Interviewer: The target is a methylated-DNA--protein-cysteine methyltransferase from Bacillota: MNYAFSYSTCAGDVVIVEDGSSVTSIFFGNDIPPDAVYSETPLLKKAFNQVQEYLRGDRREFSLPIKLEGTDFQKAVWDALLSIPYGETKSYSEIASAVGNPRSQRAVGSACSKNPILLVVPCHRVVSSSGATSGYAAGVALKEKLLELEKRISQSFDSSHIV

The starting minibinder has 64 residues: MNARQLAAFLKEPDGRFLMRIVRRFVREYRASGGRISPERVERVRESFEESFRLLYGKFLERNQ

A model of the two together, with the target as the first chain:
């Protein structure tokens, strides 16, 4: 039985879905899946609290049970995304090389657009080789805001170590 | 079940969200020309009934 709930955040409304043991989806909007039970479970509340902490700049890593379903290639891409540290980015071609298919940048982009768990699986950290933002499931403007947030927090931490 | 309590629940945020989920699914069903599988319709019905049972139960506890 899947459970879902909707939450308001400073970045917009989000829907979080879980399957009884793991978070399976986070997306922006208010469209509760009709075949999920609309109920705030303890796991959904935990996930939402971590999303809020992340959006405030108080959290760099998520500590949530997740389950990713997809093709072997999609899962390889999403696993590679999970390895991108907070405040860093990778190019589509770097991800393609990391998954063993160095010419697969377009397929990497497609897998990123199908990311079922936004924020936790950090597809917003993948950019073009020029560093320009392109495509994001919740819109390029939000992707830019997430990258600016992560850069600002990372630079603030580095500055505190200089003195 | 008290009809007045039900009407009050449906005005609460949780009740409004449940009705929005139902209305959206009905629009999807109509847009498909009634071609949504009976299995999916049954899953939606089961999920709605459980959602209602849980949320209305909490509403009644809060209003005892």
């Amino acid at each position: 039985m899947n459970y879902a709930f909707s939450y308001s955040t400073c970045a917009g409304d989000v829907v979080i879905v879980e399957d009884g043991s793991s978070v399976t989806s986070i997306f922006f909007g208010n469209d509760i899946p009709p075949d999920a039970v609309y109920s705030e479970t303890p796991l959904l509340k935990k996930a939402f609290n971590q999303v809020q902490e992340y959006l405030r700049g108080d959290r760099r890593e998520f500590s949530l049970p997740i389950k990713l379903e997809g093709t072997d290639f999609q899962k390889a891409v999403w696993d590679a995304l999970l390895s991108i540290p907070y405040g860093e980015t990778k190019s589509y071609s770097e991800i393609a090389s990391a998954v063993g298919n160095p010419r697969s940048q377009r397929a990497v982009g497609s897998a990123c657009s199908k990311n079922p768990i936004l924020l936790v699986v950090p597809c917003h950290r993948v950019v073009s080789s020029s560093g320009a933002t392109s495509g994001y499931a919740a819109g390029v403007a939000l992707k830019e805001k997430l990258l600016e947030l992560e850069k600002r927090i990372s630079q603030s931490f580095d500055s505190s170590h200089i003195v | 079940m008290n009809a007045r309590q039900l009407a009050a629940f449906l005005k609460e945020p949780d009740g409004r969200f449940l009705m929005r989920i139902v209305r959206r699914f009905v629009r999807e069903y109509r847009a498909s020309g009634g071609r949504i599988s009976p299995e999916r319709v049954e899953r939606v019905r089961e999920s709605f009934e459980e959602s209602f049972r849980l949320l209305y139960g909490k509403f009644l506890e809060r209003n005892q």

Where do they meet?

Designer: The site comprises the target's loop from N30 to S39 and strand residues Y3, F5 and S6. The binder's second and third helices lie against it, setting hydrophobic side chains on target I32, P34 and Y38 and arginines beside target D31 and D35. All structures and effects on binding here are computed rather than measured.

Interviewer: Each design builds on the best so far, the parent. What does E50->L do, where the third helix rests on target V37?

Designer: The predicted effect is neutral, so the parent stays. Leucine covers V37 much as glutamate does.

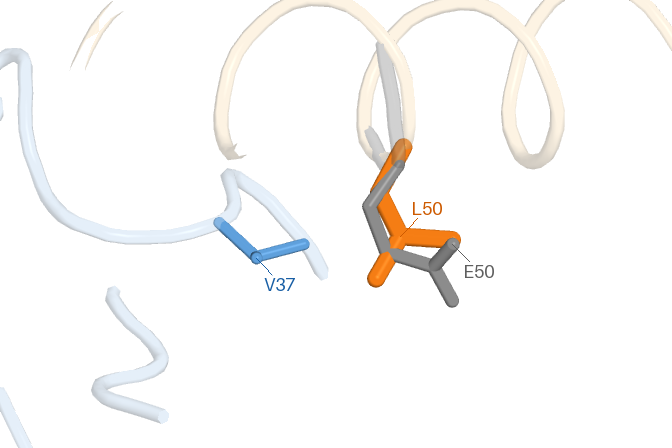
E50->L beside target V37, with the old side chain gray, the new one orange and target residues blue. Here and below, any dashes link polar atoms that lie close in one sampled model; the description keeps to bonds found in a majority of the models.

Interviewer: And L54->F? That leucine only grazes target V37 and S39.

Designer: It is negative in the prediction and is dropped. No reliable bound arrangement emerges; perhaps the ring is too bulky for this edge.

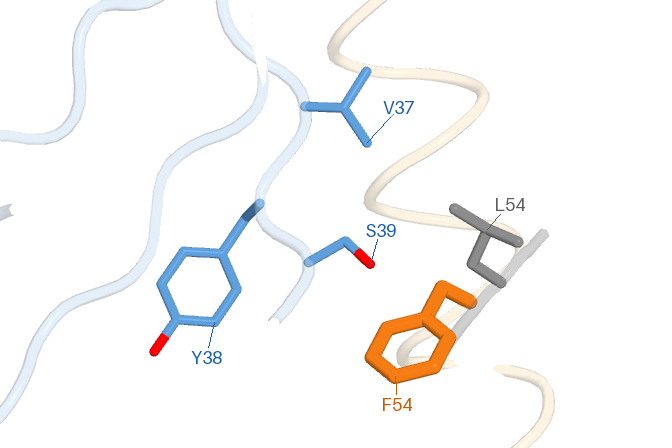
L54->F near target V37, Y38 and S39.

Interviewer: Binder S47 lies against target D35, A36 and V37, hydrogen bonding to the D35 backbone. What about S47->A?

Designer: The predicted effect is positive, making this the parent. Alanine loses the hydrogen bond but keeps the packing. Its preference for helices and easier burial may outweigh the loss.

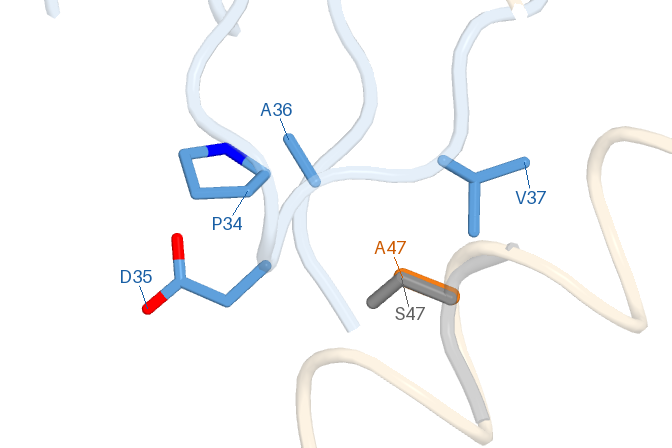
S47->A against target P34 through V37.

Interviewer: In the second helix, D14 just brushes target Y38. How does D14->R fare?

Designer: The prediction is essentially unchanged, and aspartate stays. Arginine hardly engages Y38 either, while binder R24 loses a hydrogen bond to the target's I32 backbone.

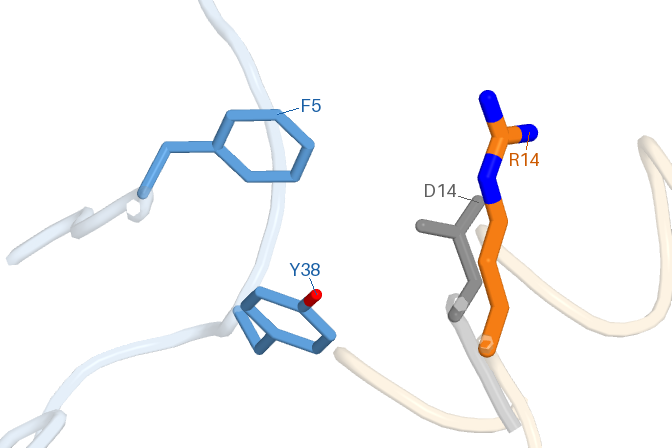
D14->R near target F5 and Y38.

Interviewer: What about F25->K, replacing a ring that sits on target P34?

Designer: Strongly negative in the prediction, so F25 stays. The binder has no dependable placement, plausibly because a flexible, charged chain cannot replace an aromatic face against proline.

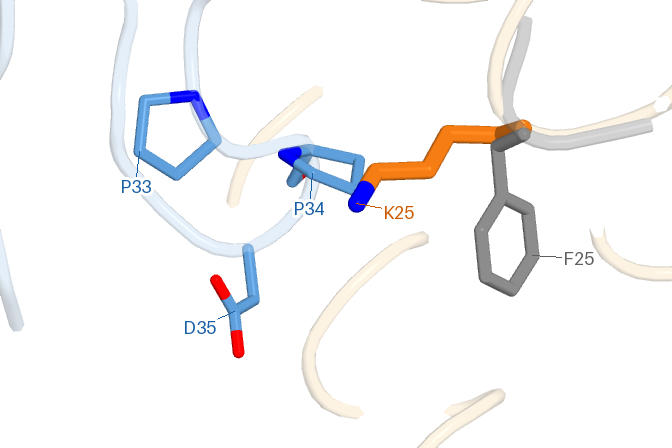
F25->K overlaid on the parent's pose, near target P33, P34 and D35.

Interviewer: Take L18->N/A47->V/S51->A. L18 skims target Y38, A47 meets target D35 through V37, and S51 touches Y38 and hydrogen bonds to its backbone.

Designer: Together their predicted effect is strongly negative, and none is kept. No convincing complex forms. Asparagine might disturb hydrophobic packing, valine might crowd the loop, and alanine cannot make serine's bond, but their contributions cannot be separated.

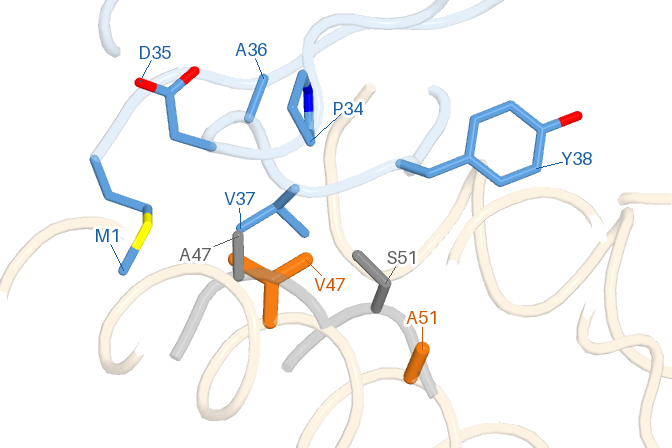
A47->V/S51->A overlaid on the parent's pose, beside target P34 through Y38.

Interviewer: What does D14->H do, given aspartate's faint contact with target Y38?

Designer: Its predicted effect is positive, and it joins the parent. Histidine nestles against target F5 and Y38 and hydrogen bonds to Y38. A compact polar ring seems to suit these aromatics better than aspartate or arginine.

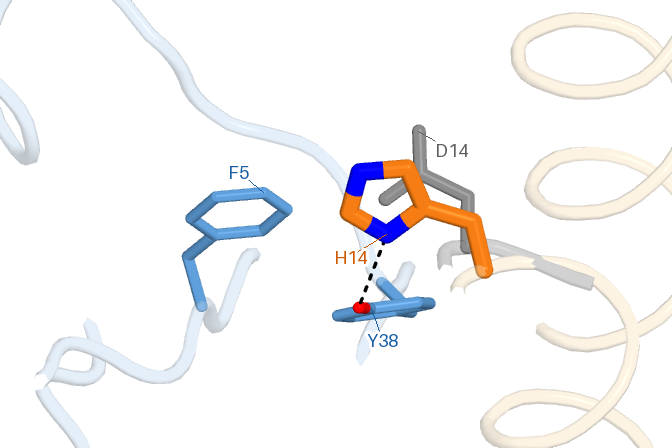
D14->H beside target F5 and Y38.

Interviewer: Binder R24 leans on target D31 and forms a salt bridge with it. What follows from R24->Y?

Designer: A negative predicted effect, so arginine remains. Tyrosine finds no lasting contact, probably because it lacks the charge to pair with D31.

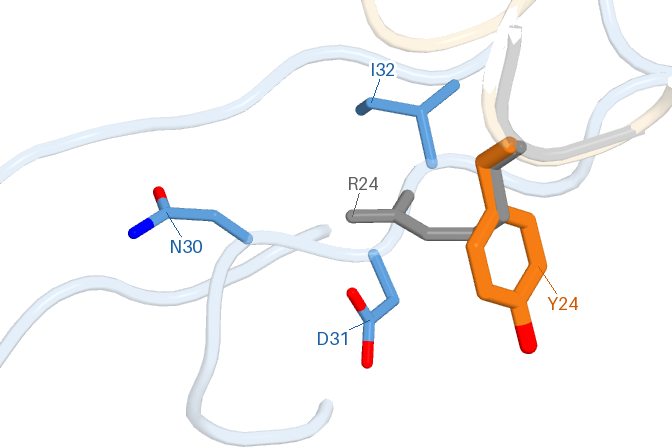
R24->Y near target N30, D31 and I32.

Interviewer: Consider L18->E/R40->K/V44->A. L18 lightly touches target Y38; R40 grazes target P34 and D35, while V44 sits against them.

Designer: The prediction is strongly negative, and the parent stands. The bound position becomes uncertain. Charge at a hydrophobic position or lost packing at 44 could be responsible, though no mutation is isolated.

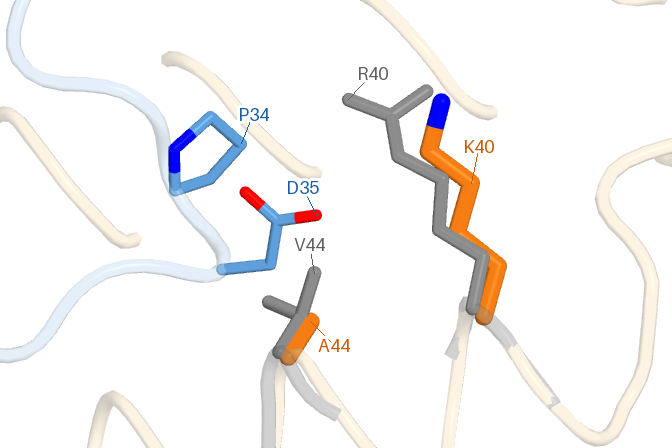
R40->K/V44->A overlaid on the parent's pose, near target P34 and D35.

Interviewer: And R24->M, at the arginine paired with target D31?

Designer: The predicted effect is negative, and it is set aside. Methionine makes no persistent contact, although binder R20 gains a hydrogen bond to the target's N30 backbone. As with tyrosine, the missing charge probably matters.

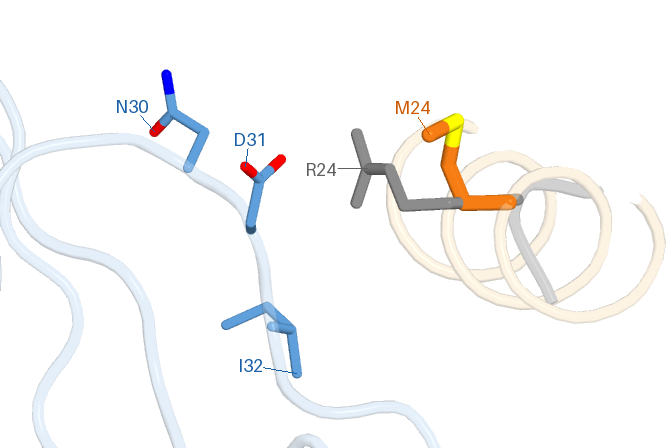
R24->M near target N30, D31 and I32.

Interviewer: What about V44->M, where valine presses on target P34 and D35?

Designer: Valine stays, because the predicted effect is strongly negative. Methionine touches the same residues, but binder H14 loses its packing with target F5 and its bond to Y38, and binder F17 leaves target S6. The longer chain may shift the whole binder.

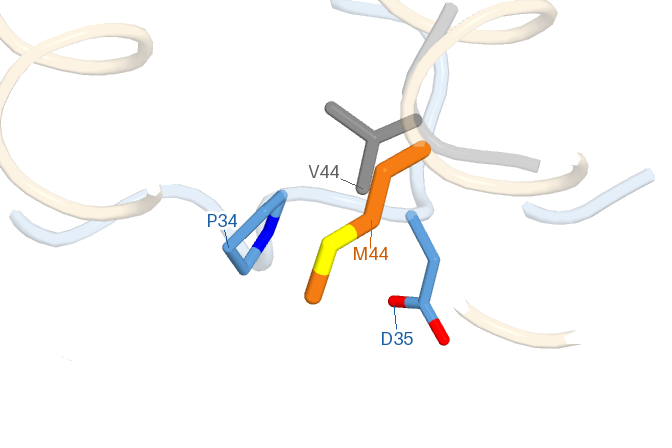
V44->M against target P34 and D35.

Interviewer: In the third helix, L55 rests against target Y38. How does L55->Q do?

Designer: It comes out positive in the prediction and is carried forward. Glutamine still lies against Y38 and adds a hydrogen bond to its backbone, likely satisfying a polar group that leucine cannot.

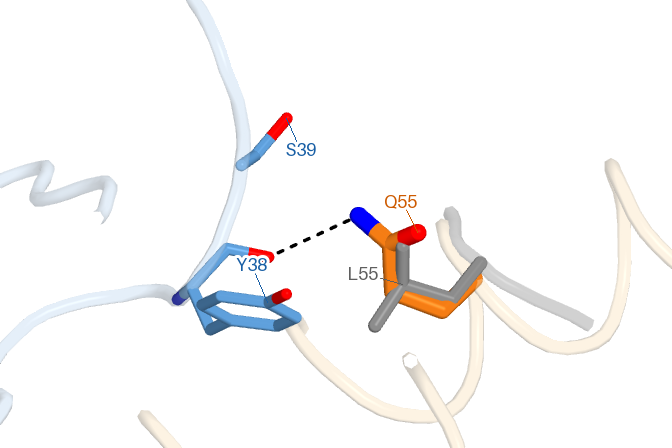
L55->Q beside target Y38 and S39.

Interviewer: Its neighbor Y56 has no regular contact with the target. What of Y56->F?

Designer: The predicted effect is neutral, leaving the parent as it is. Phenylalanine also stays clear of the target, and the hydroxyl appears unimportant.

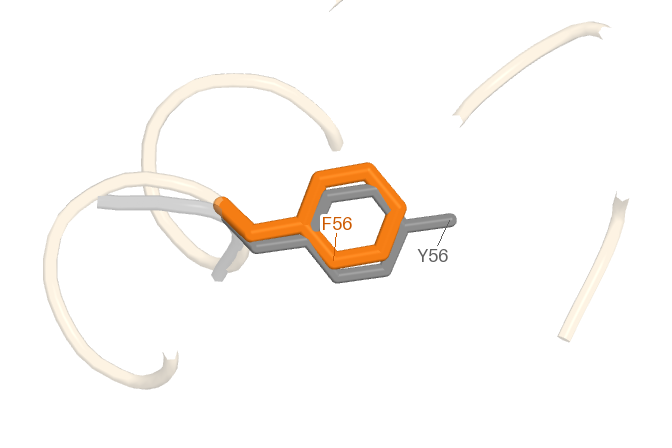
Y56->F, with no target residue close enough to draw.

Interviewer: And K11->R, in the first helix, where lysine has no stable target partner?

Designer: Little changes in the prediction, so lysine stays. Arginine preserves the charge and finds no partner either.

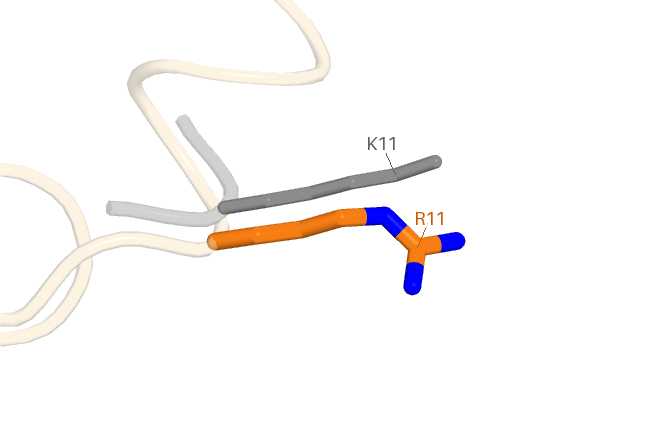
K11->R, with no target residue near enough to show.

Interviewer: What about F17->M/E50->L/R62->E? In this parent, F17 contacts target S6, N30, I32 and Y38, E50 meets target V37, and R62 has no consistent target contact.

Designer: The combined predicted effect is positive, and all three enter the parent. M17 keeps only I32 and Y38, L50 stays on V37, and E62 remains off the interface. These contacts do not explain the gain. E50->L alone is neutral in the starting design, but no single mutation can be credited here.

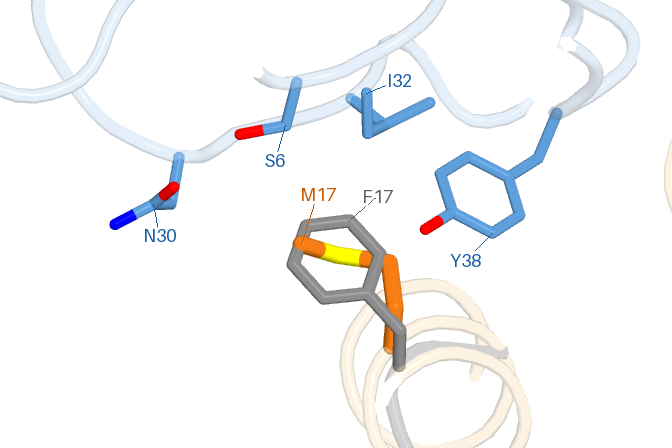
F17->M near target S6, N30, I32 and Y38.

Interviewer: And L50->Q/S51->D/L54->F? L50 covers target V37, S51 touches target Y38 and bonds to its backbone, and L54 skirts target V37 and S39.

Designer: The predicted effect is strongly negative, so the parent is retained. No trustworthy placement appears. Aspartate may put a charge unfavorably close to the target backbone, but L54->F is negative by itself in the starting design, so the cause may be shared.

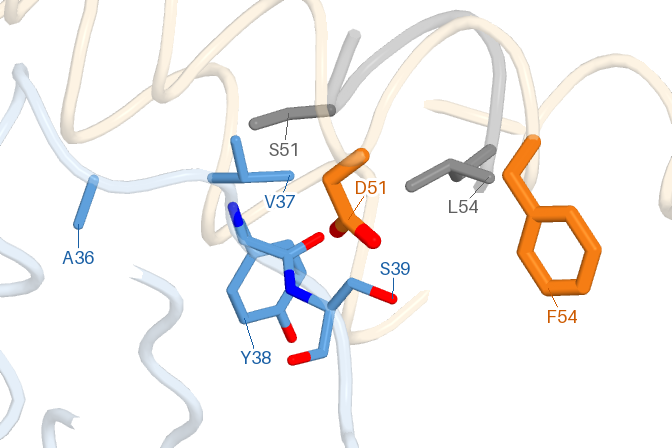
S51->D/L54->F overlaid on the parent's pose, beside target A36 through S39.

Interviewer: Which design is best overall?

Designer: The one carrying D14->H/F17->M/S47->A/E50->L/L55->Q/R62->E: MNARQLAAFLKEPHGRMLMRIVRRFVREYRASGGRISPERVERVREAFELSFRLQYGKFLEENQ

Relative to the start, the predicted effect is strongly positive, and the interface is modelled with confidence.

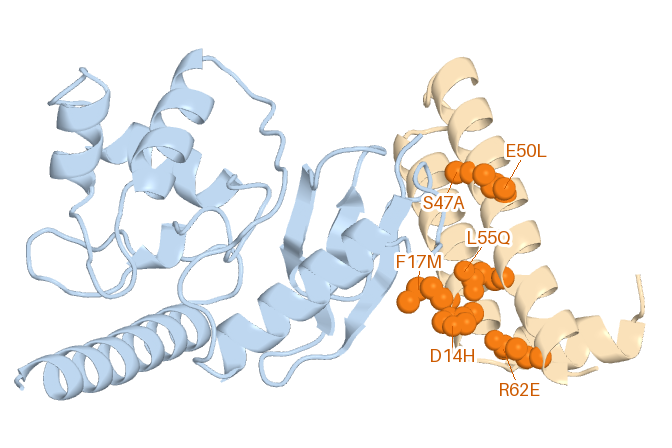
The final complex, with the target pale blue, the binder pale orange and side chains that differ from the start as orange spheres.

Interviewer: What does this target want from a binder?

Designer: The predictions favor surrounding target Y38 with both packing and hydrogen bonds. Binder M17, L18 and I21 supply hydrophobic surface, H14 offers a polar ring that also reaches target F5, and the uncharged polar S51 and Q55 bond to the Y38 backbone.

Along the loop, they favor aromatic F25 on target P34, compact V44 and small A47 beside it, with leucine or glutamate at binder position 50 over target V37. Arginines complement the acids: in the final design, binder R20 forms a salt bridge with target D31, while R40 and R43 pair with target D35. Binder R24 lies against D31 and bonds to the target's I32 backbone.

The predictions disfavor lysine at binder position 25, methionine at 44, phenylalanine at 54, and tyrosine or methionine at 24. Making L18 polar or replacing S51 also looks risky, though that evidence comes only from combined mutations.